Interviewer: The target is a dihydrofolate reductase family protein from Nocardia: MSNVVVVRHMSIDGVVAGQNWTGPFRDAQHARFQHGRLRDSRALLLGRASFEELARAWRSADRTDPLTACMDRIPKYVVTRTLERPHWNSIVLDGDVPEQVAKLRAEPGRDLLVHAGDRLVDELLAHDLVDEMQILIHPITLGAGRRHTGMPQGRWQLSATQIFASGTVALEYRPVRIS

The starting design is a 94-residue minibinder: GQSVAEDLAEVKALQKKANKLEKQMYKYIRQGNLKKLRKRLDKFLKAMKRLYKIQRENPDDKEIVKEVSDFVESKTDIMEFTVFFLMDVFADHD

Folding the sequences together gives this model.
């Protein structure tokens, strides 16, 4: 099986909206953490907007460093109806996304890394397709903004933690599956 | 075409331009200024693409090959910071 790993950023007060407020906490330690997660994954699952920004930034650079090589080779499953011509090793997921993710999850291999918004994450959670939630809590309160409120009730077990010098805490949670 | 000496001078000029853009990109990441970051990223990537083209056009010139390769490697961090920041920002838009 391949574990489905969802990545989320939030403030101390639970805000997930915008994400541009994370800028002050982006440092070399944070970048190494994200690079390591990507390197250890066999595929990315993302939306069209994220895919287009990654493609714009990486596809136009020549490929001499390990991260660029990883990004060029890693399969990118793009949840969209609007990407007509797949490029940069992408595969369009349209139609029954939970069924397609279940098939990918059933294959042996490294993790499927999900960088997506609330709607896709909620859909995966509703079908019990999330094996790990990685939550990065940044040391800021925002006082307002969207919180992720659509997740089903459930219990989670803390499986790992990492504390960054910036004050960001990375938490890894696995769902408790009773049945 | 340009001579080898002209190509090396262009490499040095592009390196200086890219270094200035890198400082601006770090600044705009910290400020969360997406519009200004994307504008500087476009210019940065154009400079990097031109450096690679000059390198490919001078495969036997050891100084040009090394200067470009070392410079590109030195920019791994800003590229990682920028791309992971943008990936996370745009994940919220989907």

Where do they meet?

Designer: Binder helix 3 lies against a hydrophobic patch including target L54, W58 and L67, and reaches polar H9, R26 and H115. Helix 2 follows the target from E53 to D62. Every structure and outcome here is a computed prediction, not a laboratory measurement.

Interviewer: What does the mutant L45M/F90Q do?

Designer: Binder L45, in helix 2, touches target A57, while F90, in helix 3, covers target A49, S50 and E53. The mutant is a poorer predicted binder. Both new residues keep those neighbors, but a backbone hydrogen bond to target S50 disappears. Glutamine may cover this surface less well, though neither swap is isolated.

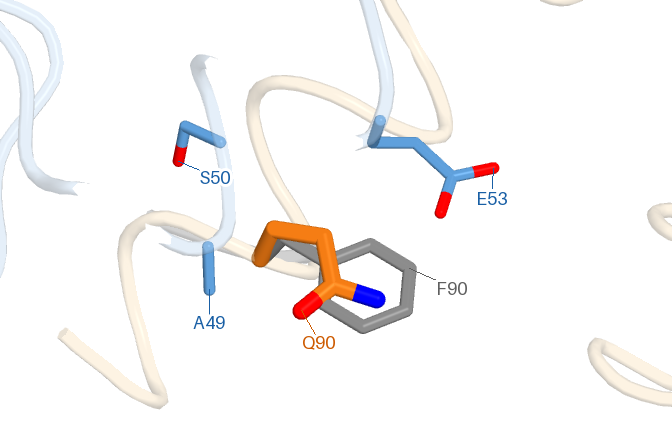
F90Q beside target A49, S50 and E53, with the old side chain gray, the new orange and target residues blue. These views use one predicted model apiece and draw its polar contacts as dashes; the description keeps to bonds found in a majority of the models.

Interviewer: And D92M, near the end of helix 3?

Designer: The aspartate touches target A17, hydrogen-bonds to the G18 backbone and pairs with R146. Predicted binding is about unchanged, so the start stays. Methionine trades these contacts for target Q19, suggesting that the salt bridge is dispensable.

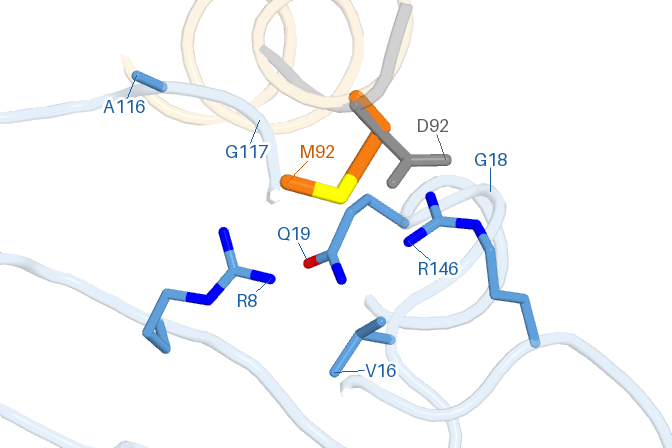
D92M near target G18, Q19 and R146.

Interviewer: What about K46R/V83F?

Designer: Binder K46, in helix 2, has no regular partner, and V83, in helix 3, meets target L54 and W58. This is a predicted gain and becomes the running best. F83 additionally reaches target M71, while R46 sits near the similarly positive target R59. Fuller hydrophobic packing is a plausible reason, but the gain belongs to the pair.

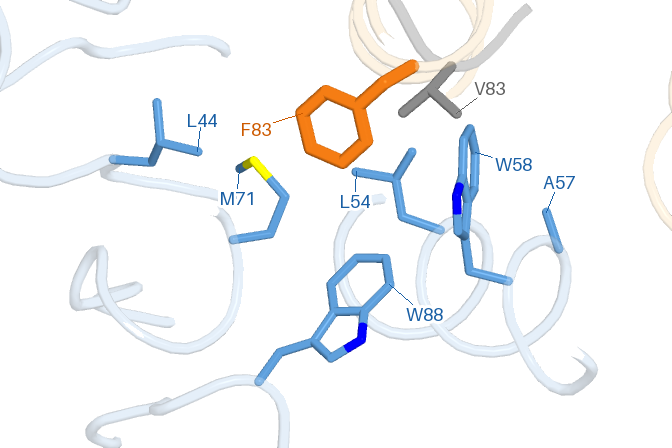
V83F among target L54, W58 and M71.

Interviewer: How does R30M/K49R compare?

Designer: R30, in binder helix 1, grazes target G23 and P24; K49, in helix 2, touches target D62. The calculation finds little difference, and neither swap is kept. Methionine rests on target P24, and arginine bonds to target D65 and the A57 and W58 backbones. Lost contacts at binder D42 may offset that.

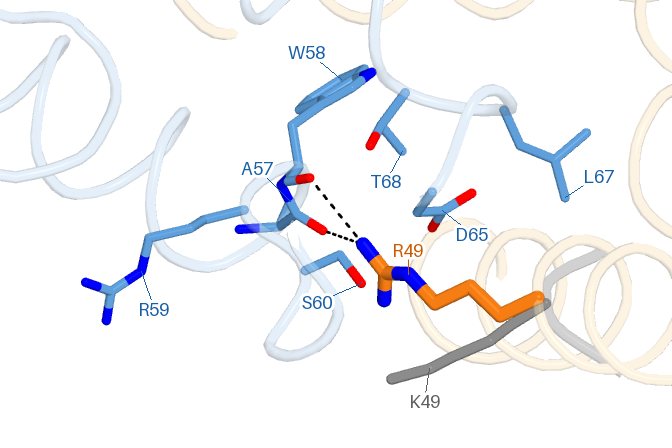
K49R near target A57, W58 and D65.

Interviewer: And R46E/Y52T, both in helix 2?

Designer: R46 lies near target R59, and Y52 leans on target D62 and D65. The prediction stays level, so the running best stands. Neither replacement holds a lasting contact, but binder M48 and V72 reach target L67, perhaps compensating.

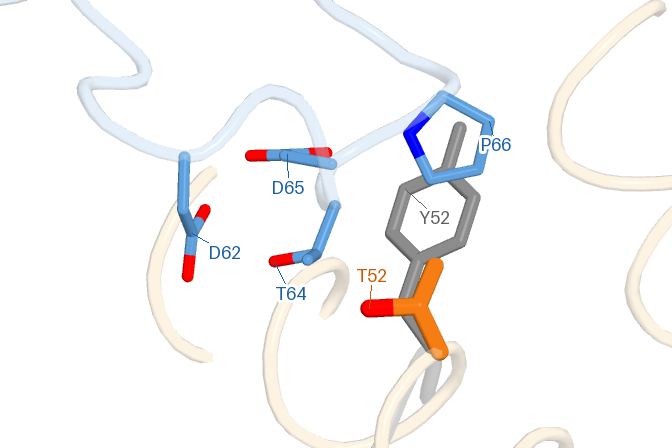
Y52T beside target D62 and D65.

Interviewer: What happens with R46V/F90M?

Designer: R46 neighbors target R59, and F90 covers target S50, E53 and L54. It is a predicted tie, and is set aside. Valine finds no partner, while methionine meets target A49, S50 and E53. A sizable nonpolar side chain may be enough at position 90.

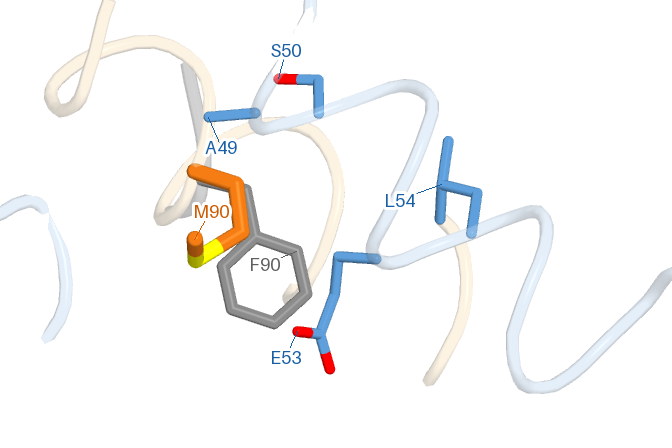
F90M against target A49, S50, E53 and L54.

Interviewer: What of R38L/H93L?

Designer: Both old residues engage target E53: R38 from helix 2 by a salt bridge, H93 from helix 3 by a hydrogen bond. R38 also sits near positive target R56. The pair is favored by the calculation and carried forward. Binder L38 only brushes target A57, and L93 rests against target E53. Relief of charge repulsion might contribute, though the swaps cannot be separated.

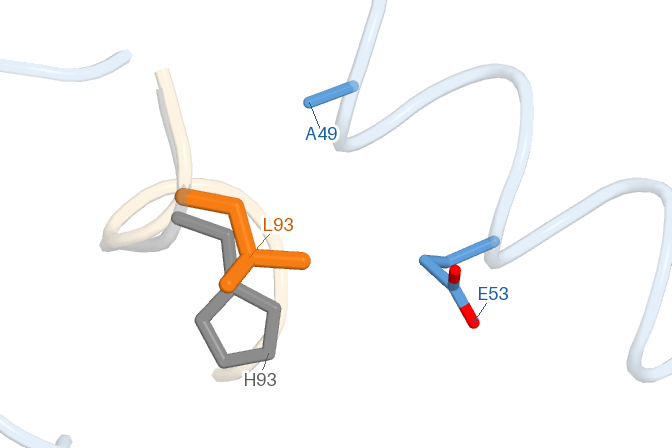
H93L beside target A49 and E53.

Interviewer: And D88L, in helix 3?

Designer: The aspartate hydrogen-bonds to target H9 and H115 and pairs with R26. This swap is predicted to weaken binding. Leucine touches target H9, Q19 and T22, but probably leaves the polar groups here without a partner.

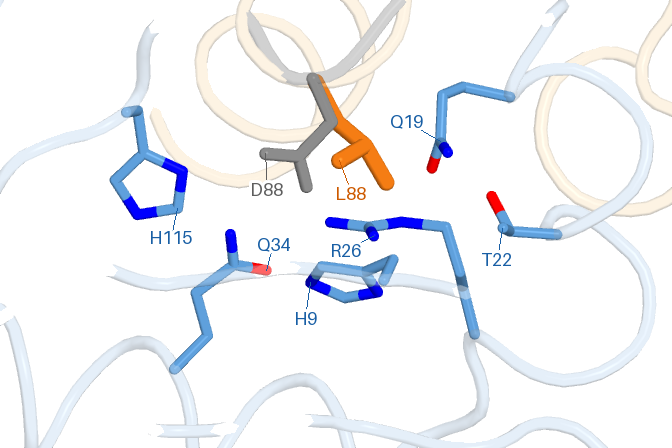
D88L among target H9, Q19, T22, R26 and H115.

Interviewer: How about R46K/F84L?

Designer: R46 is near target R59, while F84, in helix 3, contacts target Q34 and L38. Predicted binding hardly moves, and the running best remains. Lysine touches target S60, and leucine meets target Q34 and H35, so the ring seems optional.

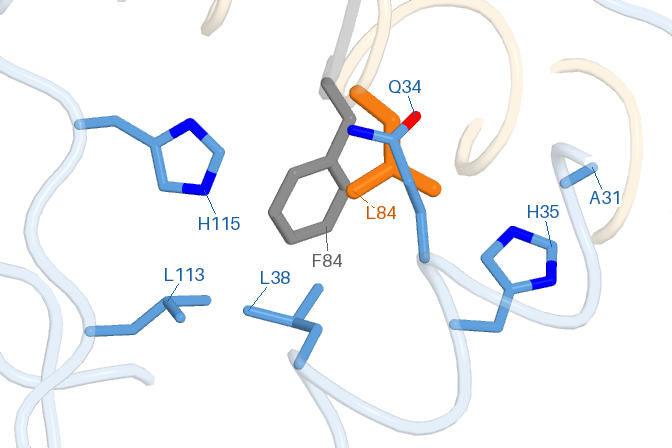
F84L near target Q34, H35 and L38.

Interviewer: And the combination F84L/M87I?

Designer: F84 has those same neighbors, and M87, a turn along, touches target L46, L54 and H115. The calculation has no clear preference, so neither is adopted. Leucine keeps target Q34 and L38, and isoleucine keeps L54 and H115. Both positions apparently tolerate another hydrophobic shape.

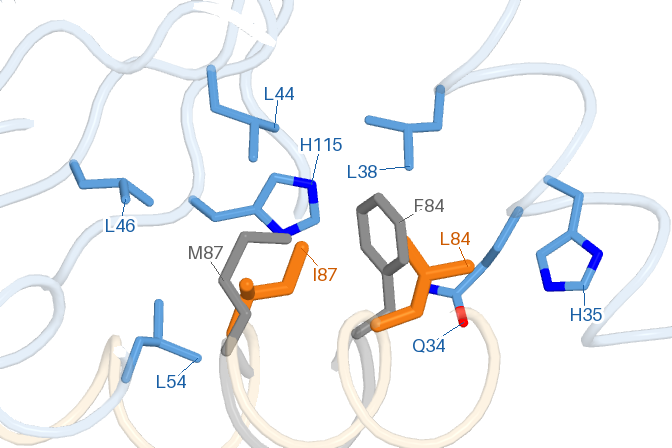
F84L/M87I among target Q34, L38, L46, L54 and H115.

Interviewer: What does F81V do?

Designer: F81, in helix 3, lies against target R26 and A31. The mutant is a far better predicted binder and becomes the running best. Valine touches target R26 and D27, while binder D77 gains target A28 and binder I29 gains target G23. The smaller side chain may let the helices seat more comfortably.

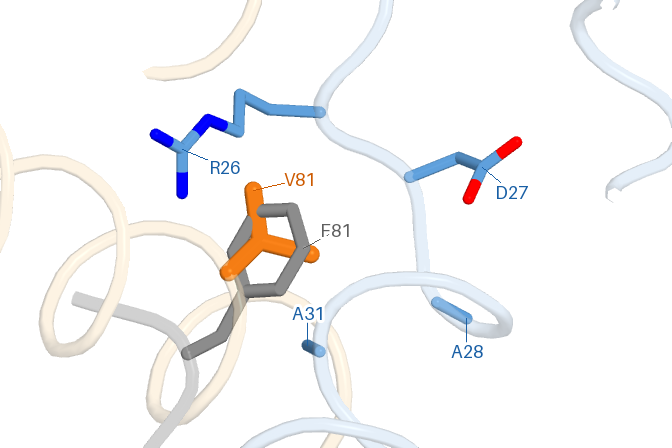
F81V beside target R26, D27, A28 and A31.

Interviewer: And F85L, one turn on?

Designer: F85 spans target N20, G23 and R26. There is no appreciable predicted change, and phenylalanine stays. Leucine retains only target R26, suggesting that the other contacts add little.

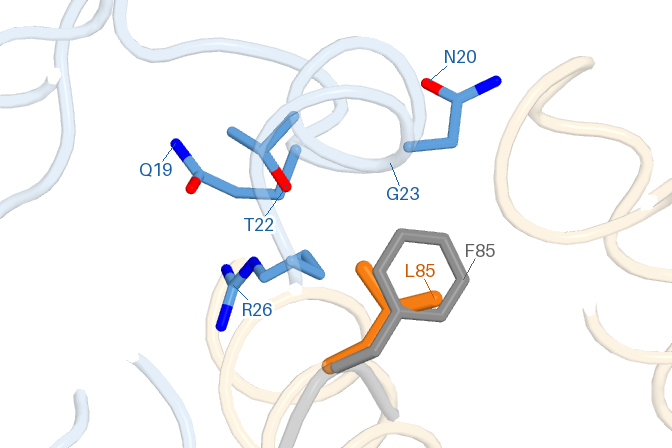
F85L near target N20, G23 and R26.

Interviewer: How does K49Y/M79L fare?

Designer: K49 touches target D62, and M79, in helix 3, touches target W58. The result is a large predicted loss. Tyrosine hydrogen-bonds to target S60 and T68, and leucine meets target W58 and L67, yet binder D42 and L45 lose their hold on target S60. Helix 2 may shift, but the contacts do not explain so large a drop.

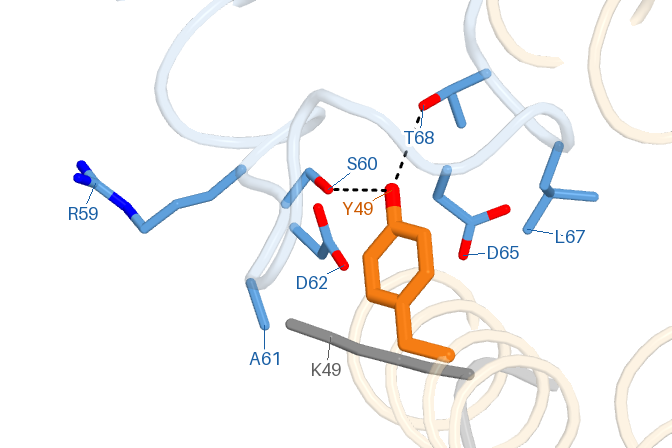
K49Y among target S60, D62, D65, L67 and T68.

Interviewer: What about K49H/Y52K?

Designer: Both old residues touch target D62, and Y52 also hydrogen-bonds to target D65. The mutant comes out about even in the calculation and is not kept. Both replacements still meet target D62, histidine with a hydrogen bond that may make up for tyrosine's.

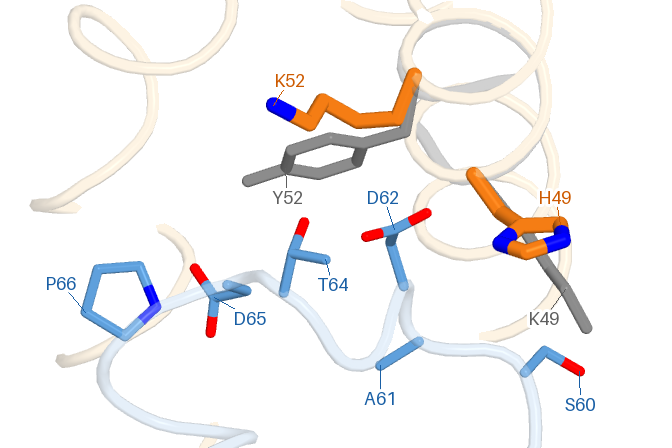
K49H/Y52K near target D62 and D65.

Interviewer: And V89I, in helix 3?

Designer: Valine contacts target Q19. Predicted binding holds steady, so valine remains. Isoleucine also reaches target N20, but extra carbon against polar residues probably offers little.

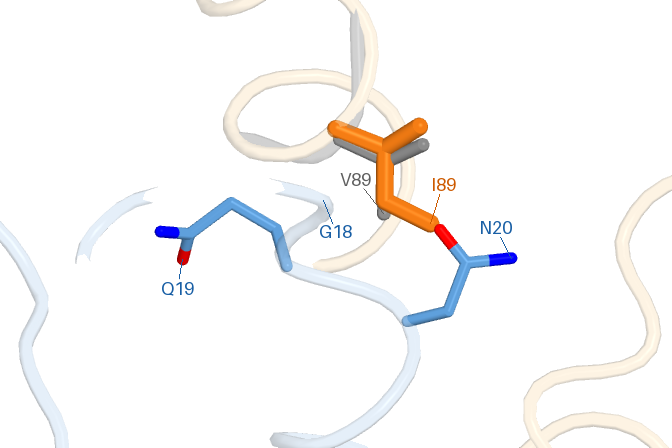
V89I beside target Q19 and N20.

Interviewer: What happens with L38W/D88H?

Designer: Binder L38 skims target A57, while D88 bonds to target H9, R26, Q34 and H115. This mutant is disfavored by the calculation. Tryptophan lies on target R56 and A57; histidine touches target H9 and R26 without aspartate's bonds. Given D88L, losing that network is the likely cause, although tryptophan may contribute.

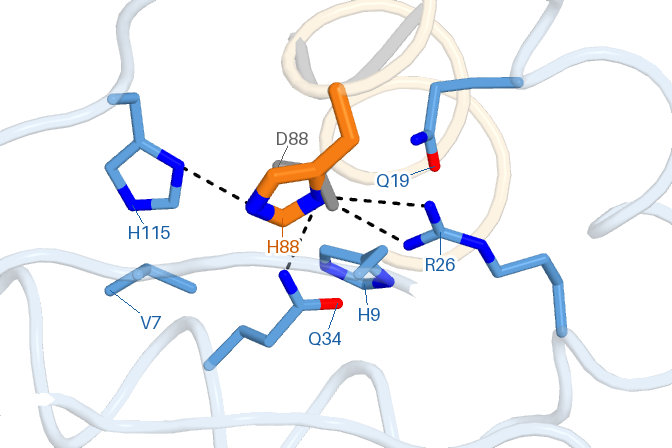
D88H among target H9, R26, Q34 and H115.

Interviewer: And K49R/D77L?

Designer: K49 touches target D62, and D77, in helix 3, touches target A28 and pairs with R32. The mutant is predicted to bind worse. Arginine bonds to target D65 and the W58 backbone, while leucine keeps target A28 but loses the salt bridge. K49R is tolerated alongside R30M, so suspicion falls on D77L, without proof.

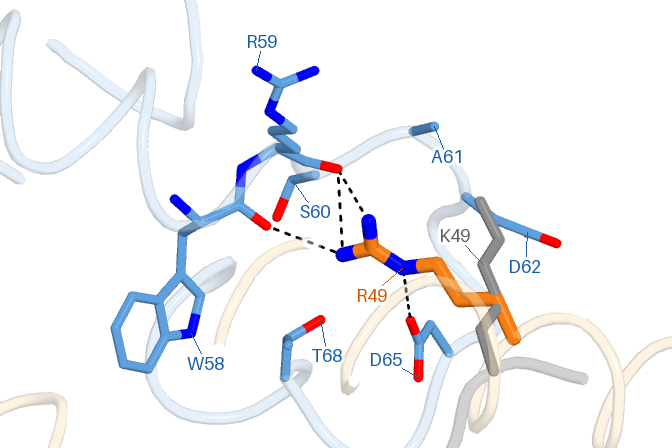
K49R near target W58, D62 and D65.

Interviewer: Which design leads overall?

Designer: R38L/K46R/F81V/V83F/H93L, a far better predicted binder than the start, with a confidently modelled interface: GQSVAEDLAEVKALQKKANKLEKQMYKYIRQGNLKKLLKRLDKFLRAMKRLYKIQRENPDDKEIVKEVSDFVESKTDIMEVTFFFLMDVFADLD

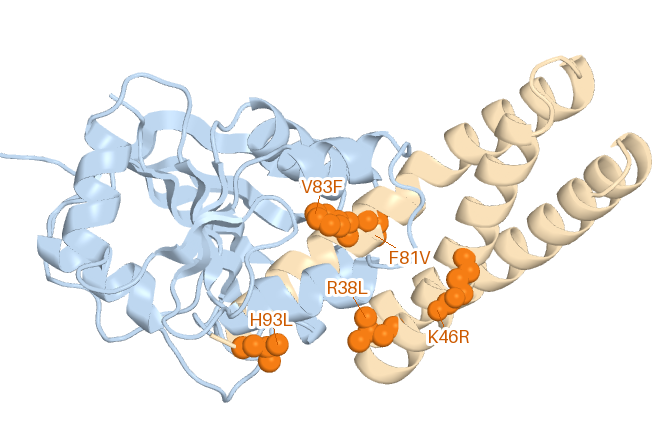
The final complex, with the target pale blue, the binder pale orange and side chains differing from the start as orange spheres.

Interviewer: What does this target want from a binder?

Designer: The predictions favor an interface carried by binder helix 3. The clearest preferences are a compact valine at 81, beside target R26 and D27, and aspartate at 88, bonding to target H9, R26, Q34 and H115. Paired swaps support phenylalanine at 83 against target L54, W58 and M71, leucines at binder 38 and 93, and keeping aspartate at 77 opposite target R32.

Binder positions 84, 85, 87, 89 and 90 accept the alternative hydrophobic side chains tried, while 46, 52 and 92 seem permissive. The calculations argue against a bulky ring at 81 and against losing the carboxylate at 88. They also disfavor glutamine at 90 with methionine at 45, and especially tyrosine at 49 with leucine at 79.